# A nanobody against an ArsR family regulator

The target, an ArsR family transcriptional regulator from Oceanospirillales: MNFAEIVTQQQRLLILQMLEQDAAYSHNEGVLQSGLQYMGHAISRDALRASMDWLSDVALITVSEMPGVGKIAKITARGLDVARGLTTVTGVARPQPGA

The starting nanobody: QVQLVESGGGLVQPGGSLRLSCAASGFTFRFSIMSWVRQAPGEGFEWVSSILGRGMRFDGDSAKGRFTTSRDDAKNTLYLQMSNLQPEDTGVYYCATGDGIKYPSEYTSWGQGTQVTVSS

Computed backbone of the complex, before any changes:
């Protein structure tokens, strides 16, 4: 697995973890992009949307859209299990122990 | 039209406390990043804190241990509880929103600010 794949899989995990930590289990794309940037992952809006689409395709999140807000991700029950390290999905980094 | 209106500033003695409020309208507050920024006389902007959702808070070094940022999505209001204020905390405190954390250059809307003066 090359470096770019490792970084992408870590970004997917971070998205799930941000959603898991929200009381409503949801964030819009702007919040997710800003959160990733703060954690050292400055990615384009297109790259973020690609990760959201990927996560939606494997049923770890659902994506909706709201005027003035943009795309909204909501984590699924399976996505919560992945974010918490209770299960694994190929393409998403595993949470580190003690992290 | 986005509107942000700060209040609660004033004169306080060193060691004192203030609670700032920011009333927001004209956007979907629940899905916004809200931030506090301050500007001391003759200085540039200093990021104080940002808050995402209902408890994801990121604090600047000056805020840690003394200031608490919170939000009430039902009232569209951002708060900053400041304690143990010191003269170096004197400045204008701004409420801001935008797609950024930590970096005021990324904020798209700003309030007009509220003055905080810490003096004996």
């Amino acid at each position: 697995m090359n470096f770019a794949e490792i970084v992408t899989q870590q970004q997917r995990l971070l998205i799930l973890q941000m959603l898991e930590q929200d009381a409503a289990y949801s964030h819009n794309e702007g919040v997710l992009q800003s959160g990733l940037q703060y954690m050292g992952h400055a990615i384009s809006r297109d790259a973020l949307r690609a990760s959201m689409d990927w996560l939606s395709d494997v049923a770890l999140i659902t994506v909706s859209e709201m005027p003035g807000v943009g795309k909204i991700a909501k984590i699924t029950a399976r996505g919560l299990d992945v974010a918490r390290g209770l299960t694994t999905v190929t393409g998403v980094a595993r949470p580190q122990p003690g992290a | 039209q986005v509107q942000l209106v700060e209040s609660g500033g004033g004169l306080v003695q060193p060691g004192g406390s203030l609670r700032l409020s920011c009333a927001a309208s004209g956007f979907t507050f629940r899905f916004s990043i809200m931030s506090w920024v301050r500007q001391a006389p003759g200085e540039g902007f200093e990021w104080v804190s940002s808050i995402l959702g209902r408890g994801m808070r990121f604090d600047g070094d000056s805020a840690k241990g003394r200031f608490t940022t919170s939000r009430d999505d039902a009232k569209n209001t951002l708060y900053l509880q400041m304690s143990n204020l010191q003269p170096e905390d004197t400045g204008v405190y701004y409420c801001a929103t935008g797609d950024g954390i930590k970096y005021p250059s990324e904020y798209t809307s700003w309030g007009q600010g509220t003055q905080v003066t810490v003096s004996s």

The site spans target helices bearing Met18, Val31, Ser34 and Tyr38, a loop around Ala23, and strands bearing Ser26, Met66, Val69 and Ile72. Nanobody numbering is sequential along the chain.

Every structure and effect here is computed, and none comes from a binding experiment. Each variant mutates the template, the best nanobody so far, and is compared with it.

## CDR2 and CDR3

What happens with methionine in place of Arg54, serine in place of Met56, and leucine in place of both Asp99 and Glu106? Arg54 and Met56 rest on target Ala23 and Met18; Asp99 makes a backbone hydrogen bond with target Ser34, and Glu106 grazes target Gln37.

Prediction: The combination is expected to reduce affinity. No reliable pose emerges, and no single mutation can be blamed.

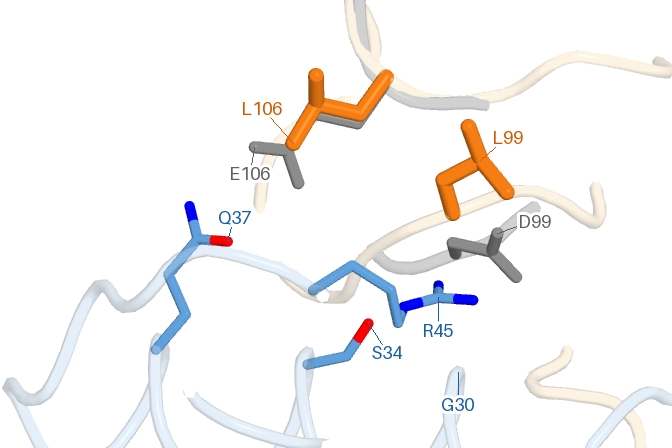
Leucines at 99 and 106, overlaid on the earlier pose near target Ser34 and Gln37, with old side chains gray, new ones orange and target residues blue. In every panel, a dashed line is a polar contact in that particular model; the text follows the consensus of the predictions, so the two can differ.

What about lysine in place of Gly53, a CDR2 residue just touching target Asp22?

Prediction: This is predicted to be deleterious, and the pose becomes uncertain. Despite the nearby negative charge, there may be no room for a long side chain.

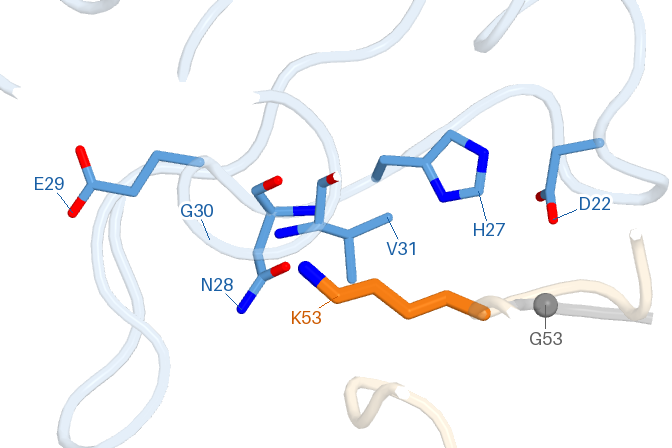
Lysine at 53, overlaid on the earlier pose near target Asp22, His27 and Asn28.

How does a variant fare with leucine in place of both Arg30 and Phe58, glutamate in place of Arg54, and isoleucine in place of Met56? Arg30 hydrogen-bonds to target Ser26, while Arg54, Met56 and Phe58 lie against target Ala23, Met18 and Tyr38.

Prediction: Affinity is expected to fall. The complex cannot be modelled with confidence, perhaps because several contacts are disturbed together.

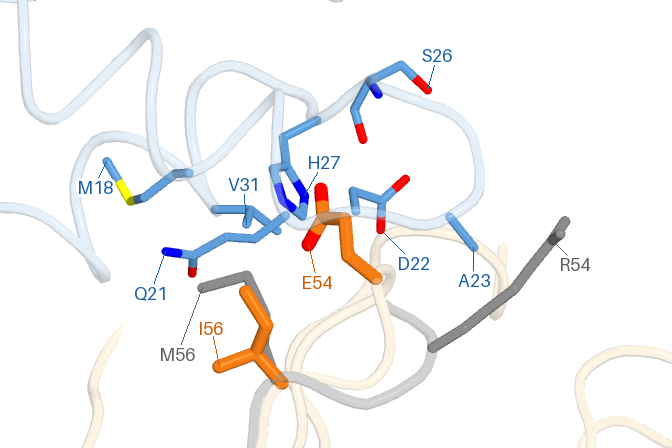
Glutamate at 54 and isoleucine at 56, overlaid on the earlier pose near target Met18, Asp22 and Ala23.

What follows from tyrosine in place of Gly100, which brushes target Ser34 from CDR3?

Prediction: The mutation is predicted to be deleterious, leaving no dependable pose. The ring may crowd the target helix, or the loop may need glycine's flexibility.

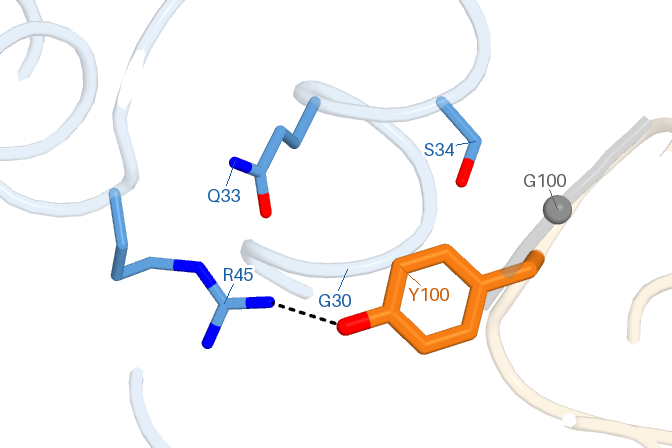
Tyrosine at 100, with target Gln33, Ser34 and Arg45.

## CDR1 and CDR2

What does glutamine do in place of Ile33, a CDR1 residue nestled against target Val31?

Prediction: It is expected to reduce affinity, and the binding position is unresolved. A polar amide is probably a poor partner for valine's hydrocarbon side chain.

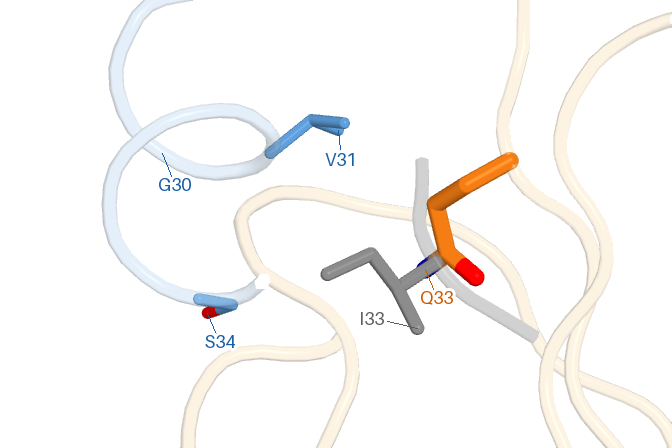
Glutamine at 33, with target Gly30, Val31 and Ser34.

And isoleucine in place of Thr28, where CDR1 leans on target Val69?

Prediction: This is expected to enhance affinity, and the variant becomes the template. Ile28 touches target Val69 only lightly, so contacts do not explain the gain, though a nonpolar residue may suit this greasy patch.

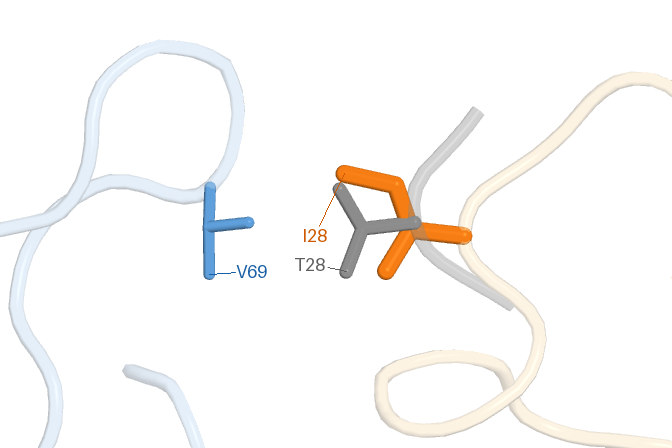
Isoleucine at 28, beside target Val69.

What is the effect of tyrosine in place of Ser32, a CDR1 residue with no lasting target contact?

Prediction: The effect is predicted to be deleterious. No trustworthy pose is found; the ring may fit poorly in this template's arrangement.

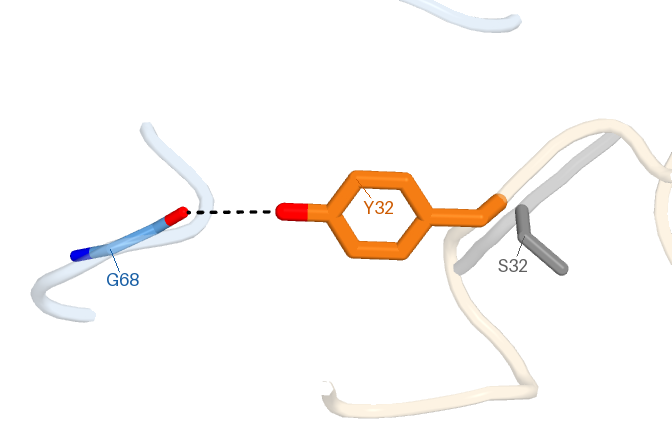
Tyrosine at 32, near target Gly68.

How about serine in place of Gly55, which skims target Gln21 and Asp22 from CDR2?

Prediction: The mutation is predicted to be beneficial and is carried forward. Ser55 only grazes target Asp22, but binder Leu52 gains packing with target Ser34, and binder Met56 with target His27. The benefit may come from reseating the loop.

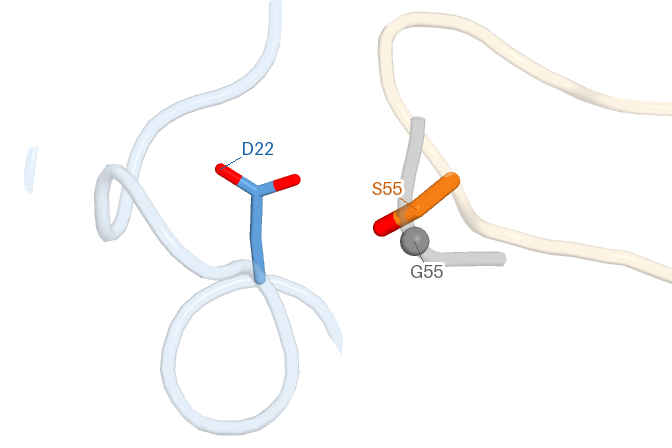
Serine at 55 near target Asp22, with the old binder overlaid on the new pose.

## Around target Ser34

What comes of glutamate in place of Asp99, the CDR3 residue sharing a backbone hydrogen bond with target Ser34?

Prediction: Lower affinity is expected. Glu99 keeps that bond and adds a salt bridge to target Arg45, so the contacts leave the loss unexplained.

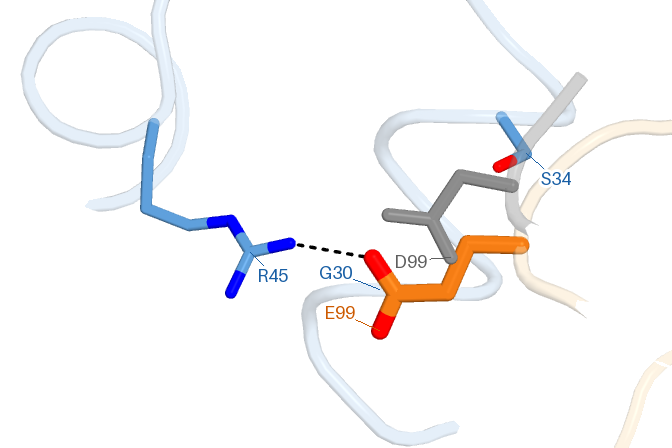
Glutamate at 99, with target Gly30, Ser34 and Arg45.

What if a variant combines serine in place of Arg30, tyrosine in place of Ser32, asparagine in place of Ser55 and glutamate in place of Asp99? Arg30 now only brushes target Met66, Ser32 has no stable partner, Ser55 grazes target Asp22, and Asp99 bonds with target Ser34.

Prediction: Together they are expected to enhance affinity, and all four enter the template. The pose shifts. Glu99 keeps its bond, hydrogen-bonds to target Asn28 and packs against target Gly30 and Val31. Asn55 makes a backbone hydrogen bond with target Gln21, while Ser30 and Tyr32 touch the target lightly.

Binder Ile28 moves from target Val69 to Met66. Binder Phe31 trades target Asn28 for Ser26 and gains a backbone hydrogen bond with target His27, while binder Leu52 leaves target Ser34. Tyr32 and Glu99 were each predicted to be deleterious alone, so their value probably depends on the new context.

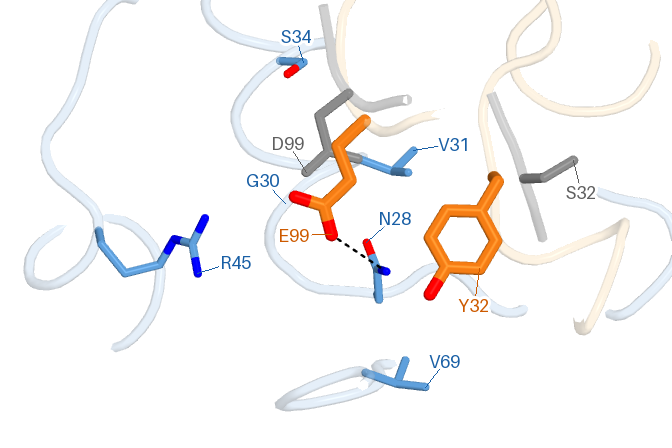
Glutamate at 99 and tyrosine at 32 near target Asn28, Val31 and Ser34, with the old binder overlaid on the new pose.

How does serine fare in place of Gly100, still at the fringe of target Ser34?

Prediction: It is predicted to be deleterious. The light contact is unchanged, but with tyrosine also disfavored, the loop may need a backbone shape that glycine adopts most easily.

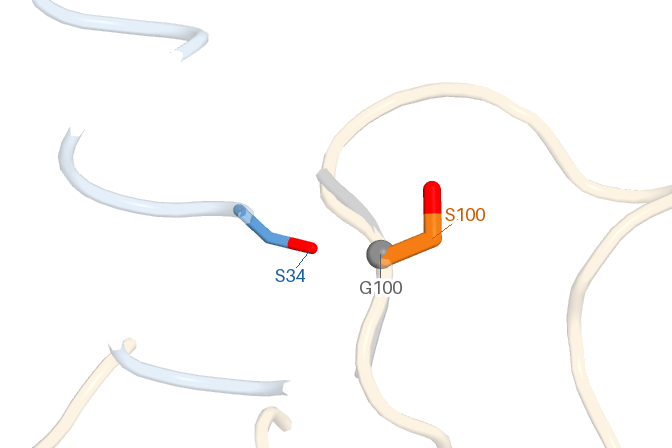
Serine at 100, beside target Ser34.

What about tryptophan in place of Glu99, which engages target Asn28, Gly30, Val31 and Ser34?

Prediction: Affinity is expected to drop sharply, with no credible pose. The bulky indole probably neither fits nor replaces the carboxylate as a hydrogen-bond acceptor.

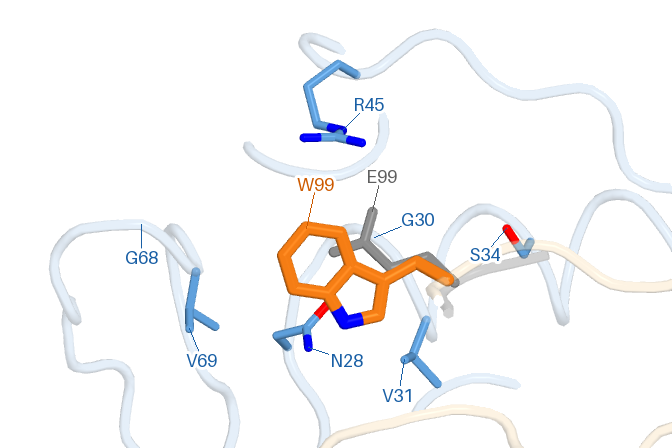
Tryptophan at 99, with target Asn28, Gly30, Val31 and Ser34.

## CDR1 and the target strands

What happens with threonine in place of Phe31, which lies against target Ser26 and Ile72 and makes a backbone hydrogen bond with target His27?

Prediction: This is predicted to be strongly deleterious. The bond survives, but the packing disappears. Binder Ile28 also loses target Met66, and binder Leu52 and Arg54 lose backbone hydrogen bonds with target Gln21. Threonine is probably too small and polar to anchor the loop.

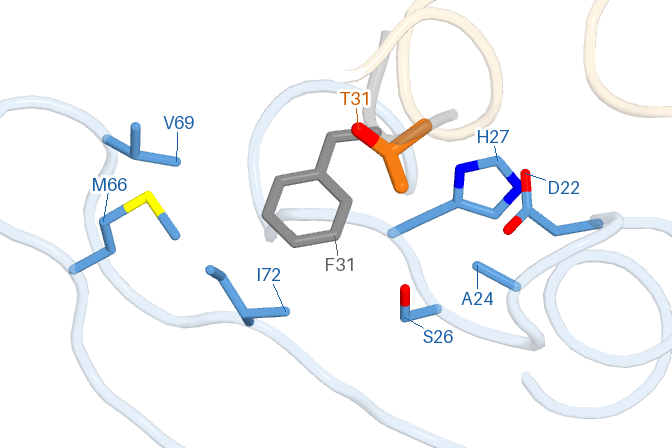
Threonine at 31, with target Ser26, His27 and Ile72.

What follows from arginine in place of Ser30, which skims target Asp22, Ala24, Ser26 and His27?

Prediction: The reversion is expected to reduce affinity greatly. Arg30 just reaches target Ser26. Binder Asn55 gains a hydrogen bond to the backbone of target Gln21, and binder Glu99 a salt bridge to target Arg45. However, binder Ile28 loses target Met66, and binder Phe31 loses target Ser26 and His27. The long side chain seems to unseat CDR1.

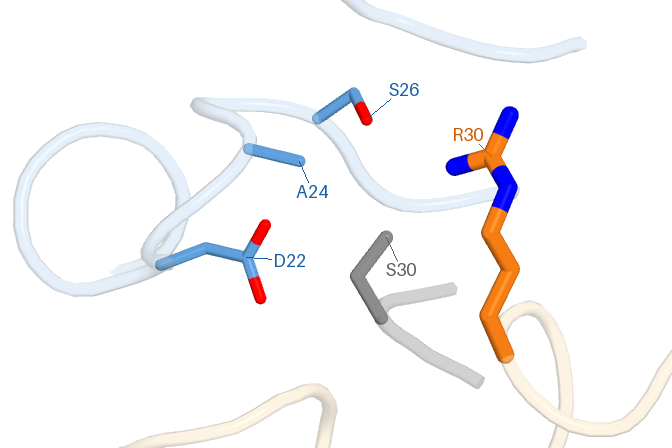
Arginine at 30, with target Asp22, Ala24 and Ser26.

And leucine in place of Phe31, with its packing on target Ser26 and Ile72 and backbone bond to target His27?

Prediction: The mutation is predicted to be strongly beneficial and joins the template. Leu31 keeps these contacts and also packs against target His27. It likely fits more snugly than a flat ring while supplying the nonpolar bulk that threonine lacks.

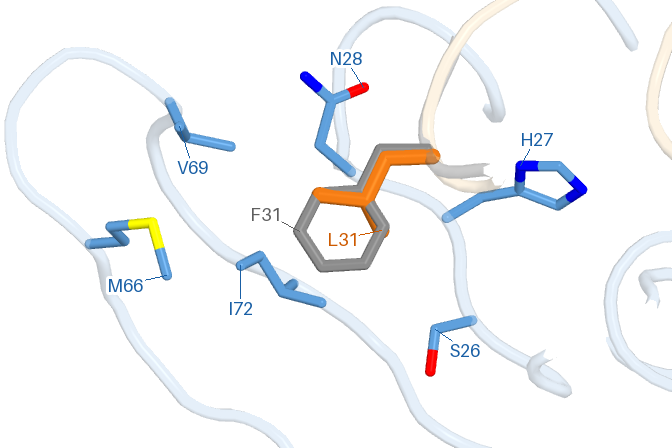
Leucine at 31, with target Ser26, His27 and Ile72.

What does arginine do in place of Tyr32, which lightly touches target Asn28, Val31 and Val69?

Prediction: A large reduction in affinity is expected, and the pose is no longer reliable. A charge may be poorly tolerated beside two valines.

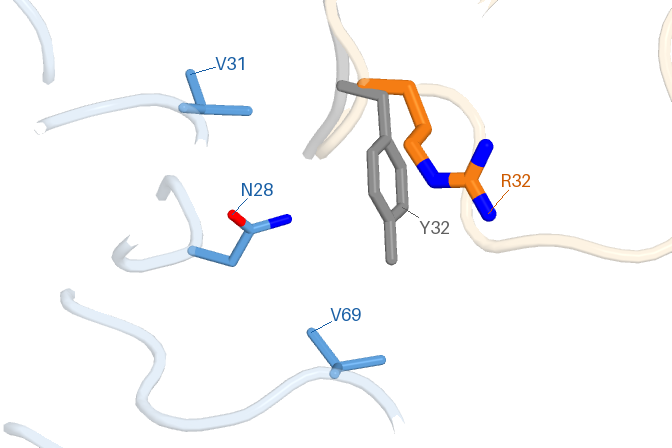
Arginine at 32, with target Asn28, Val31 and Val69.

## The whole interface

The best design is the Leu31 variant, which also carries Ile28, Ser30, Tyr32, Asn55 and Glu99. Its interface is confidently modelled, and its predicted affinity is far above that of the starting nanobody.

Its sequence: QVQLVESGGGLVQPGGSLRLSCAASGFIFSLYIMSWVRQAPGEGFEWVSSILGRNMRFDGDSAKGRFTTSRDDAKNTLYLQMSNLQPEDTGVYYCATGEGIKYPSEYTSWGQGTQVTVSS

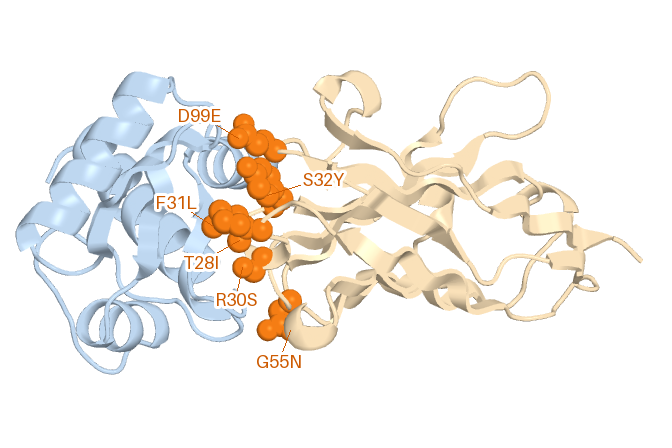
The final complex, with the target pale blue, the binder pale orange and side chains that differ from the start as orange spheres.

In CDR1, the predictions favor nonpolar side chains: Ile28 on target Met66, Leu31 against target Ser26, His27 and Ile72, and Ile33 on target Val31. They prefer a small serine at binder position 30 and, in the shifted pose, tyrosine at 32.

In CDR2, binder Leu52, Arg54, Asn55 and Met56 make backbone hydrogen bonds with target Gln21, and Leu52 and Met56 cover target Met18. Binder Phe58, Ile101 and Lys102 gather on target Tyr38, though none is tested alone. At binder position 99, the shifted pose suits a slender polar side chain that reaches target Asn28.

The predictions disfavor replacing binder Gly53 with lysine or Gly100 with even serine, small polar residues at 31, glutamine at 33, tryptophan at 99, and arginine at 30 or 32 in the shifted pose. Both variants that gain a salt bridge to target Arg45 fare worse, so a close overall fit appears to matter more than an added charge pair.